Interviewer: The target is the copper chaperone CopZ from Salinibacter: MKREQAAFDVPDMKCSGCVERVQSVLSRLDGVQSAAADLEAKTATVRYDADRTSPEALLETIEEVGYSPTRA

The starting binder is an antibody Fv: VH: EVQLVQSGAEVKKPGSSVKVSCKASGYTFSLFGHSWVRQAPGQGLEWMGVIDLLFDTINYAQKFQGRVTITADESTSTAYMELSSLRSEDTAVYYCAREVFLEDPYLGYWGQGTLVTVSS VL: NFMLTQPHSVSESPGKTVTISCTRSSGSITSNYVQWYQQRPGSAPTTVIYENNKRPSGVPDRFSGSIDSSSNSASLTISGLKTEDEADYYCQSYDSSTDSIVFGGGTKLTVL

The predicted pose of the binder on its target:
């Protein structure tokens, strides 16, 4: 297990339901240990196993559910 | 590409049940809600309910509560809608649709529709 | 619990502008986003406006959406009408009290 952390800016995350969706979709990914999203900061922070997933895969997942993330 | 492919047309007798399938491809099935909408001939769209696999919730329109059952099989990426105690007024095209959810849900992707005819 | 009311039909000539209304019966139109769907005969609906006034990719900019708080309504405006715009149009919103999608009754647009 290779523990790493990535952060994403998600400026179109505008409500508490958006935060819950972003956290839930990231938390379901294989290799994700924890995900937290912050509505005021418009950010998501993910701790993950770098042997099982990557920042690119995390970013693609946020995009798949309709948001416009960038690496922070 | 997102695709929703539904099972073929059905002819049913009053009092029976129908189960329509909706096979999803081109996206991660378990991340989205899937709604069912019907449309009687010459009539408007009528929302029946949704299964949201991300949150493991199911919600039915009040009109259909007790007659509709919505399910999903994640291993086959297939959603199902079953309507029981069929009547002639249940004759309609039945659509599945995948939700797009940023703040409020809406139906961004639709299946081709399944005609269900209820007649004696 | 609310309903969305649309005119049953509207018609207008090619090149002109038409507006289709969608009036919410109770609670504020601004409480939830309004979407608009186009449905041609024999086809599934497609989204032409989401979140009140946004267009999905591929929808021409002659389609626009707006909200009028004073009349408690949403509007779909189609400018530069083409014969291909002849279709049924549905507004849709969300009822947060029942977690339900609500459709308007639909409007048949005829382009003459």
């Amino acid at each position: 297990m290779k523990r790493e952390q990535a952060a994403f800016d998600v400026p179109d995350m505008k409500c508490s339901g958006c935060v819950e969706r972003v956290q839930s979709v990231l938390s379901r990914l294989d290799g994700v240990q924890s995900a937290a999203a912050d509505l005021e900061a418009k950010t998501a922070t993910v701790r993950y196993d770098a042997d099982r997933t990557s920042p690119e895969a995390l970013l693609e997942t946020i995009e798949e559910v309709g948001y416009s993330p960038t690496r922070a | 590409e997102v695709q929703l492919v539904q099972s073929g047309a059905e002819v049913k007798k009053p009092g029976s049940s129908v189960k329509v399938s909706c096979k999803a491809s081109g996206y991660t099935f378990s991340l989205f809600g899937h709604s069912w909408v019907r449309q009687a001939p010459g009539q408007g769209l009528e929302w029946m309910g949704v299964i949201d696999l991300l949150f493991d919730t199911i919600n039915y329109a009040q009109k259909f509560q007790g007659r509709v059952t919505i399910t999903a099989d994640e291993s086959t990426s297939t959603a199902y809608m079953e309507l029981s105690s069929l009547r002639s007024e249940d004759t309609a095209v039945y659509y599945c649709a995948r939700e797009v959810f940023l703040e409020d849900p809406y139906l961004g992707y639709w299946g081709q529709g399944t005609l269900v005819t209820v007649s004696s | 619990n609310f309903m969305l009311t649309q005119p049953h039909s509207v018609s207008e000539s090619p090149g002109k502008t038409v507006t289709i209304s969608c009036t919410r019966s109770s609670g504020s139109i601004t409480s939830n986003y309004v979407q608009w769907y186009q449905q041609r005969p024999g086809s599934a609906p497609t989204t032409v406006i989401y979140e009140n006034n946004k267009r999905p990719s591929g929808v021409p900019d002659r389609f626009s959406g707006s909200i009028d708080s004073s009349s408690n309504s949403a509007s779909l405006t189609i400018s530069g009408l083409k014969t291909e715009d002849e279709a049924d149009y549905y507004c849709q919103s969300y009822d947060s009290s029942t977690d339900s999608i609500v459709f308007g009754g639909g409007t048949k647009l005829t382009v003459l």

Where do they meet?

Designer: On target helices around R21, V25, R28, E64 and V65, and loops carrying K14, C15, G66 and Y67. Target residues have no prefix, H: and L: mark the binder's heavy and light chains, and numbering is sequential along each chain. H:L31 and H:F32 in CDR-H1 cover V65, H:L54 and H:F55 in CDR-H2 lie along R21 and S24, and CDR-H3 reaches the loops. Structures and binding effects here are model predictions, so experiments might disagree.

Interviewer: Each round is compared with the best design so far, the reference. Sort H:Y27→H, H:S30→Q, H:F32→T and H:F101→W, together, as stronger, weaker or unchanged.

Designer: No real change is predicted, so the start remains the reference. H:T32 keeps V65 but lets go of E64, while H:H27 and H:W101 gain backbone hydrogen bonds to E64 and Y67. H:T28 and H:L102 lose theirs to those same residues, so gains and losses may cancel.

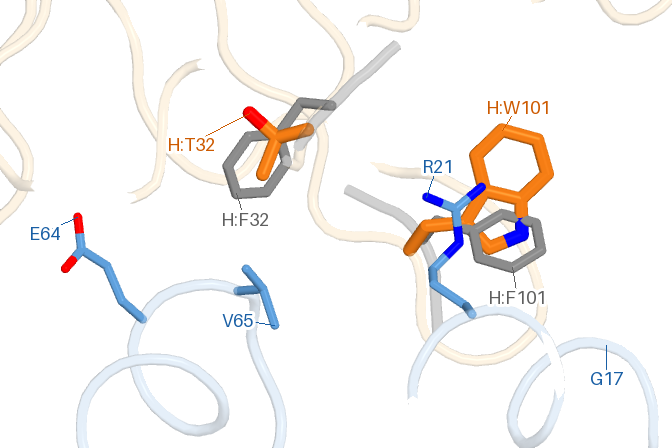
H:F101→W and H:F32→T near R21, E64 and V65, with old side chains gray, new ones orange and target residues blue. Throughout, dashed lines are the polar contacts of just the one model drawn; the text counts only contacts that most of the models share.

Interviewer: Does the variant with H:S30→W, H:L31→W, H:F32→K and H:E103→Q lose affinity?

Designer: Yes, a large loss is predicted, and no reliable pose emerges. H:L31 and H:F32 normally cover V25 and V65 between them. Very bulky tryptophan and charged lysine may suit that nonpolar patch poorly, though no swap is isolated.

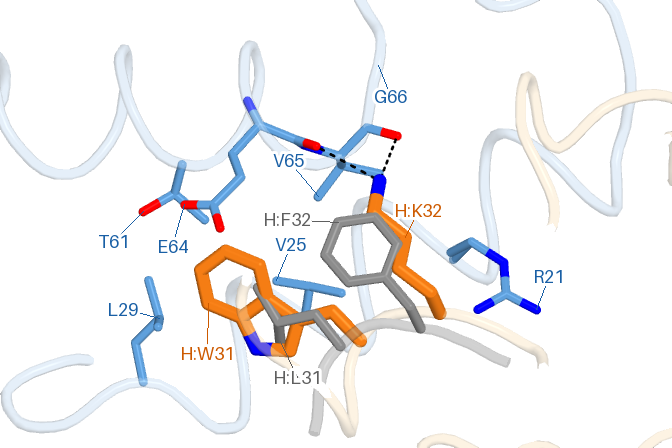
H:L31→W and H:F32→K near V25, E64 and V65.

Interviewer: Label H:Y27→I, H:L53→Y, H:L54→D and H:L102→N as gain, loss or neutral.

Designer: A large predicted loss, with the binder's placement uncertain. In the reference, H:L54 rests against R21, S24 and R28, and H:L102 against G66 and Y67. Polar replacements probably sacrifice that packing, even with aspartate's charge complementing the arginines.

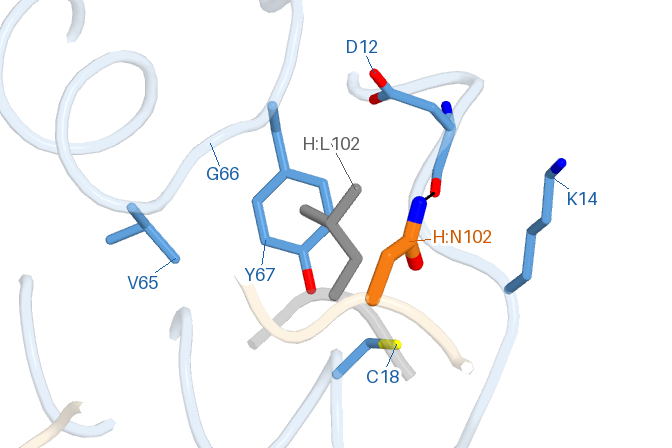
H:L102→N near K14, G66 and Y67.

Interviewer: Should H:S30→I, H:L102→S and H:E103→D bind worse than the reference?

Designer: Yes, it is expected to bind worse. The new contacts are uncertain, but shorter side chains might fall short of G66 and Y67, where H:L102 sits, and K14 and C15, where H:E103 sits.

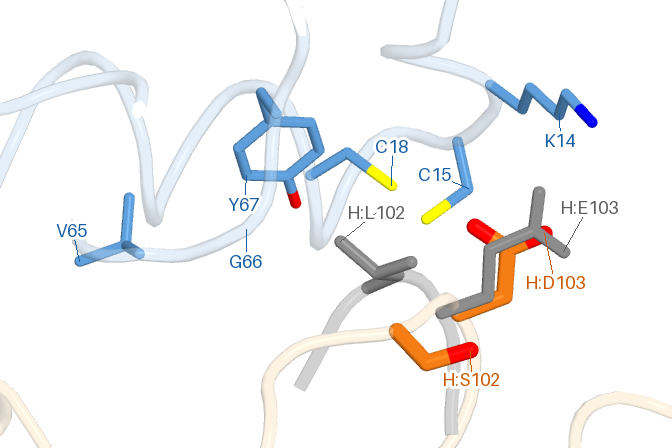
H:L102→S and H:E103→D near K14, C15 and Y67, with the variant laid onto the reference pose.

Interviewer: Tell me plainly whether H:Y27→L, H:F101→L, H:L102→Y and H:E103→Y help or harm.

Designer: They harm predicted binding badly and leave no trustworthy pose. Three consecutive CDR-H3 residues that touch R21 and the target loops change at once, and the two tyrosines may be hard to accommodate.

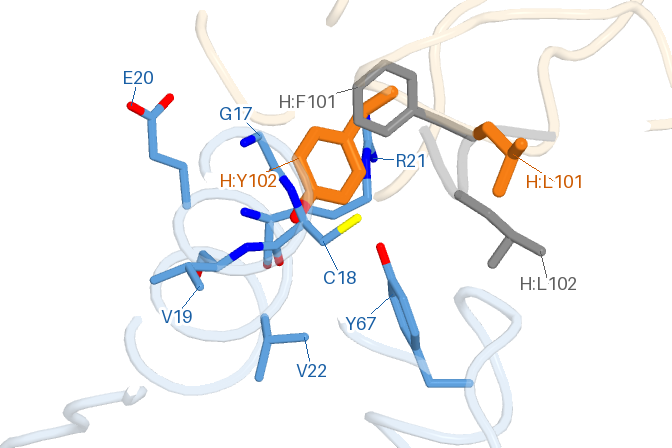
H:L102→Y and H:F101→L near C18, R21 and Y67, with the variant laid onto the reference pose.

Interviewer: For H:S30→I alone, which way does binding move?

Designer: Neither way, by prediction. Serine and isoleucine both merely graze R28. The salt bridges from H:D52 to R21 and H:E74 to R28 disappear without evident cost, suggesting that neither is essential. The reference stays.

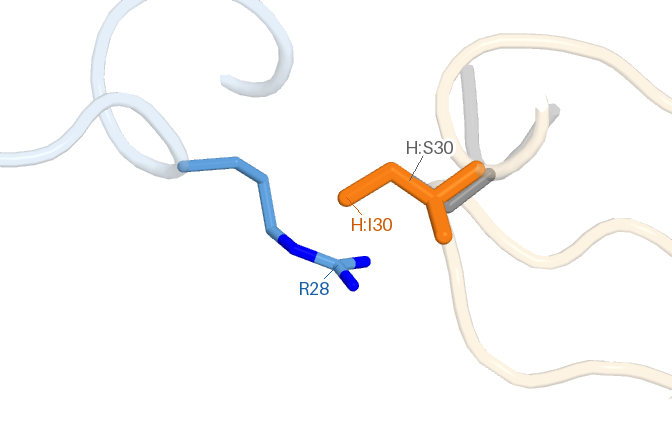
H:S30→I beside R28.

Interviewer: Stronger, weaker or unchanged: H:L31→I, H:L54→Q, H:F55→M and L:K54→I?

Designer: Far weaker in the model, with the pose unresolved. Removing L:K54 should ease repulsion from the target's K14. Any benefit seems outweighed, perhaps by disturbing H:L31 on the valines and the CDR-H2 pair along R21 and S24.

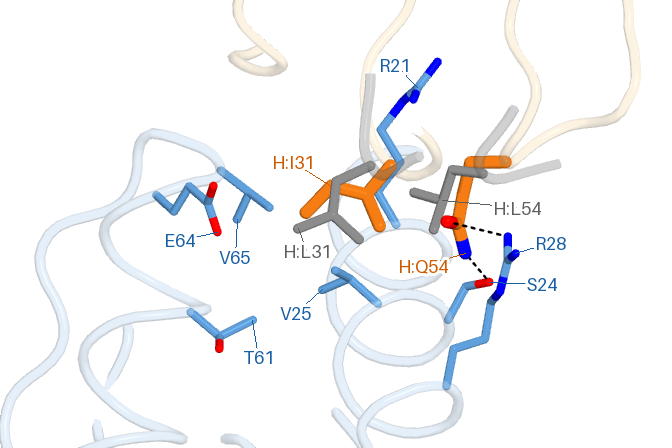
H:L54→Q and H:L31→I near R21, V25, R28 and V65.

Interviewer: Do H:S30→V, H:F32→H, H:L54→Q and H:L102→D cost affinity?

Designer: Yes, predicted affinity falls sharply. Three hydrophobic residues, lying against V65, the R21 helix and Y67, become polar or charged. Lost nonpolar packing is plausible, but there is no dependable structure to confirm it.

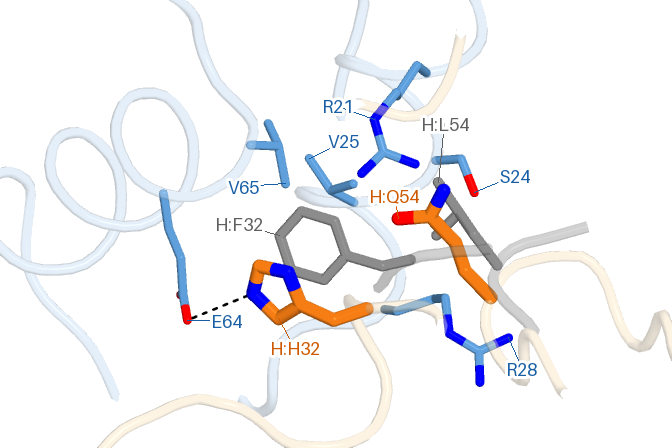
H:L54→Q and H:F32→H near R21, S24, E64 and V65.

Interviewer: Gain, loss or neutral for H:L31→Y, H:L54→R, H:F55→P and H:F101→P?

Designer: A computed loss, without a settled pose. The prolines remove two rings that contact R21 and may distort their loops, while H:R54 would bring positive charge toward R21 and R28. The tyrosine's own effect cannot be separated out.

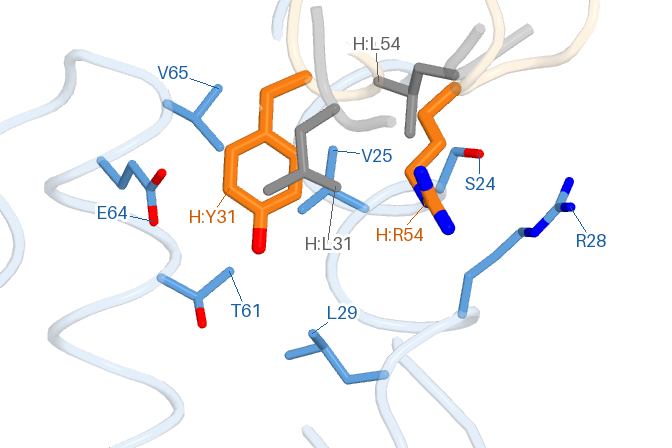
H:L31→Y and H:L54→R near S24, V25, R28 and V65.

Interviewer: Should H:L31→F alone bind worse than the reference?

Designer: No, it is predicted to bind far better, and it becomes the reference. Phenylalanine keeps leucine's backbone hydrogen bond to R21 and its contacts with V25 and V65, then reaches R28, T61 and E64 too. The flat ring appears to fill a space between the helices that leucine only partly occupies.

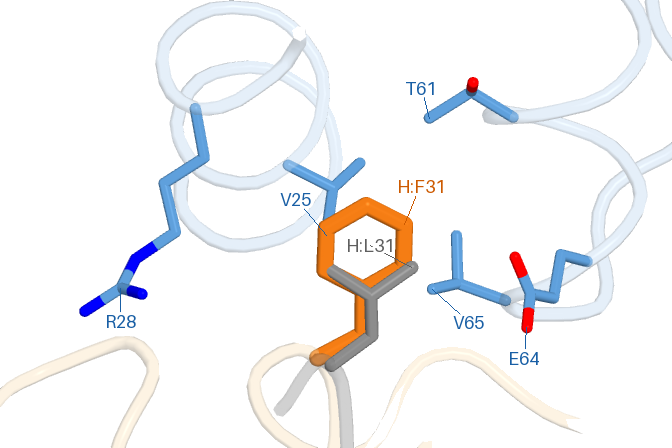
H:L31→F among V25, R28, T61, E64 and V65.

Interviewer: Does H:F101→Y help or harm?

Designer: Neither, really, in the prediction. Phenylalanine touches G17 and R21 in the current reference. Tyrosine stays against R21 and adds a hydrogen bond to it but loses G17, possibly an even trade. H:F101 stays.

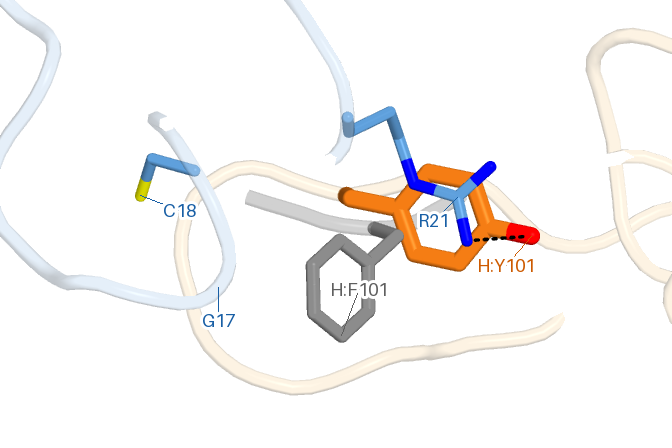
H:F101→Y near G17, C18 and R21.

Interviewer: Which direction does binding take with H:S30→G, H:D104→E and L:Y94→L?

Designer: Upward: modelled binding improves, and all three swaps enter the reference. H:S30, which by now hydrogen-bonds to R28, gives way to a glycine that does so through backbone. The other two positions have no stable target contact before or after, so the contacts do not explain the gain.

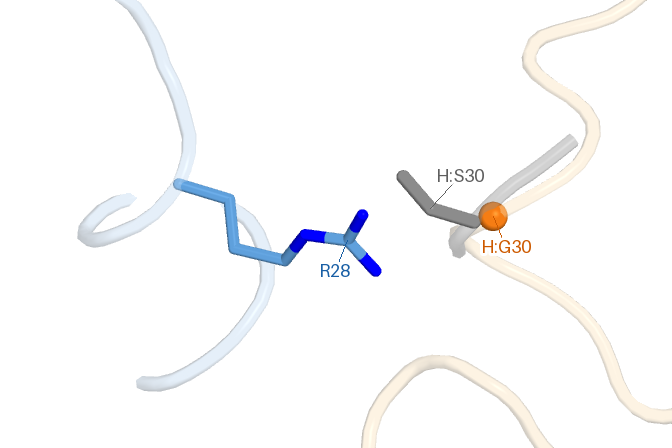
H:S30→G beside R28.

Interviewer: Sort H:G30→W, H:L54→M and H:E103→W as stronger, weaker or unchanged.

Designer: Much weaker, as computed, with no clear placement. Tryptophans may crowd R28 beside H:G30, and K14 and C15 beside H:E103. Flexible methionine may also fit less snugly than H:L54, which now touches V25 as well as R21, S24 and R28.

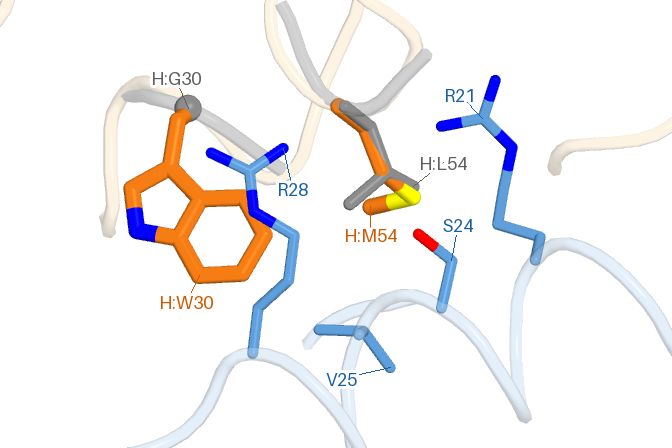
H:L54→M and H:G30→W near R21, S24, V25 and R28.

Interviewer: Is affinity lost with H:L54→F, H:I58→T and H:F101→G?

Designer: Yes, a steep loss is predicted, and the new contacts cannot be trusted. Glycine removes the H:F101 ring from R21, and phenylalanine may be the wrong shape for H:L54's place on the helix. H:I58 has no lasting target contact to lose.

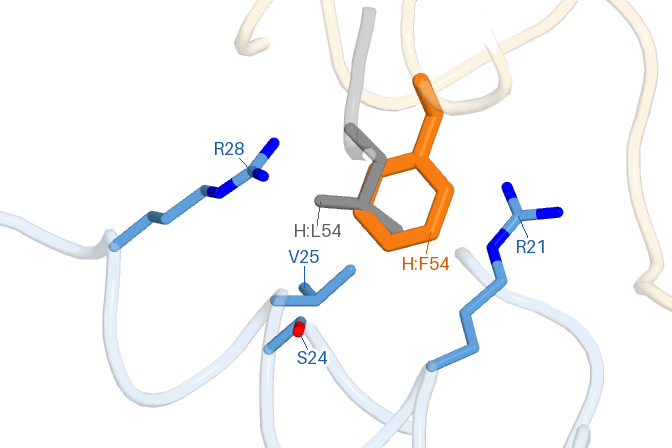
H:L54→F near R21, S24, V25 and R28.

Interviewer: Label H:I58→T, H:V100→Q, H:G108→A and L:I101→L as gain, loss or neutral.

Designer: A predicted gain, and all four join the reference. In CDR-H3, H:V100 makes no consistent contact, whereas glutamine's longer, amide-tipped side chain hydrogen-bonds to the backbone of V65. That may contribute, but the other three swaps, though not steadily touching the target, could matter too.

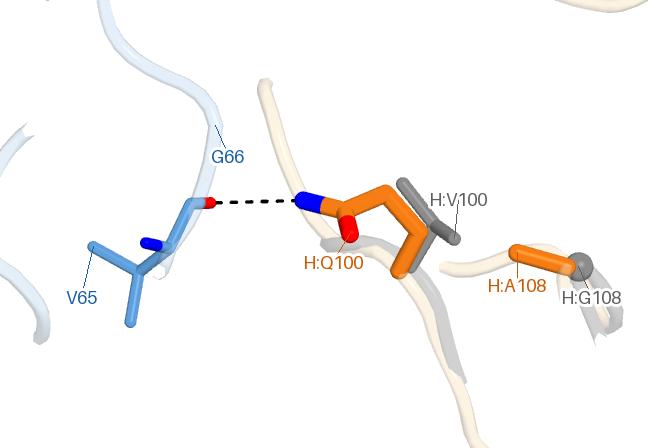
H:V100→Q and H:G108→A, shown with V65 and G66.

Interviewer: Should H:Y27→H, H:L54→W and H:F55→H bind worse than the reference?

Designer: Yes, far worse by prediction, so the reference stands. H:W54 touches E20, R21 and S24 but gives up leucine's hold on V25 and R28. H:H55 only brushes R21, where phenylalanine lies against both E20 and R21. The binder shifts, and H:F31 loses T61, E64 and V65. New contacts, including H:H27 with L29 and E64, apparently cannot compensate.

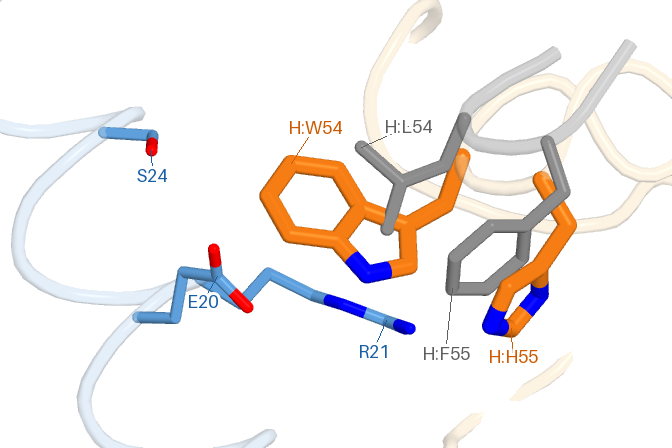
H:L54→W and H:F55→H near E20, R21 and S24, with the old binder laid onto the new pose.

Interviewer: Which design is best overall?

Designer: The one carrying H:S30→G, H:L31→F, H:I58→T, H:V100→Q, H:D104→E, H:G108→A, L:Y94→L and L:I101→L. It is predicted to bind far better than the start, with a confidently modelled interface. Its sequence is: VH: EVQLVQSGAEVKKPGSSVKVSCKASGYTFGFFGHSWVRQAPGQGLEWMGVIDLLFDTTNYAQKFQGRVTITADESTSTAYMELSSLRSEDTAVYYCAREQFLEEPYLAYWGQGTLVTVSS VL: NFMLTQPHSVSESPGKTVTISCTRSSGSITSNYVQWYQQRPGSAPTTVIYENNKRPSGVPDRFSGSIDSSSNSASLTISGLKTEDEADYYCQSLDSSTDSLVFGGGTKLTVL

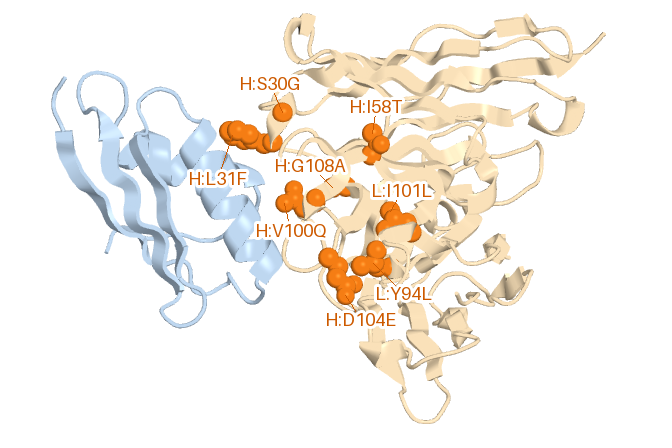
The whole final complex, with the target pale blue, the binder pale orange and side chains that differ from the start as orange spheres.

Interviewer: What does this target want from a binder?

Designer: The predictions favor closely fitted nonpolar packing across its helices. The clearest preference is phenylalanine at H:31, against V25, R28, T61, E64 and V65. They also favor keeping H:L54 and H:F55 along the R21 helix, H:L102 on G66 and Y67, and H:E103 by K14 and C15. An aromatic ring suits H:101 beside R21, with phenylalanine and tyrosine about equal.

Around that core, the best design has hydrogen bonds from H:T28 to E64 and H:Q100 to the V65 backbone, plus a salt bridge from H:D52 to R21. H:30 accepts serine, isoleucine or glycine.

The predictions argue against polar or bulky replacements for H:L54 and H:L102, stripping the rings from around R21, and tryptophan at H:30. Those warnings all come from combined swaps, so they are less certain for any one position than the preference for H:F31.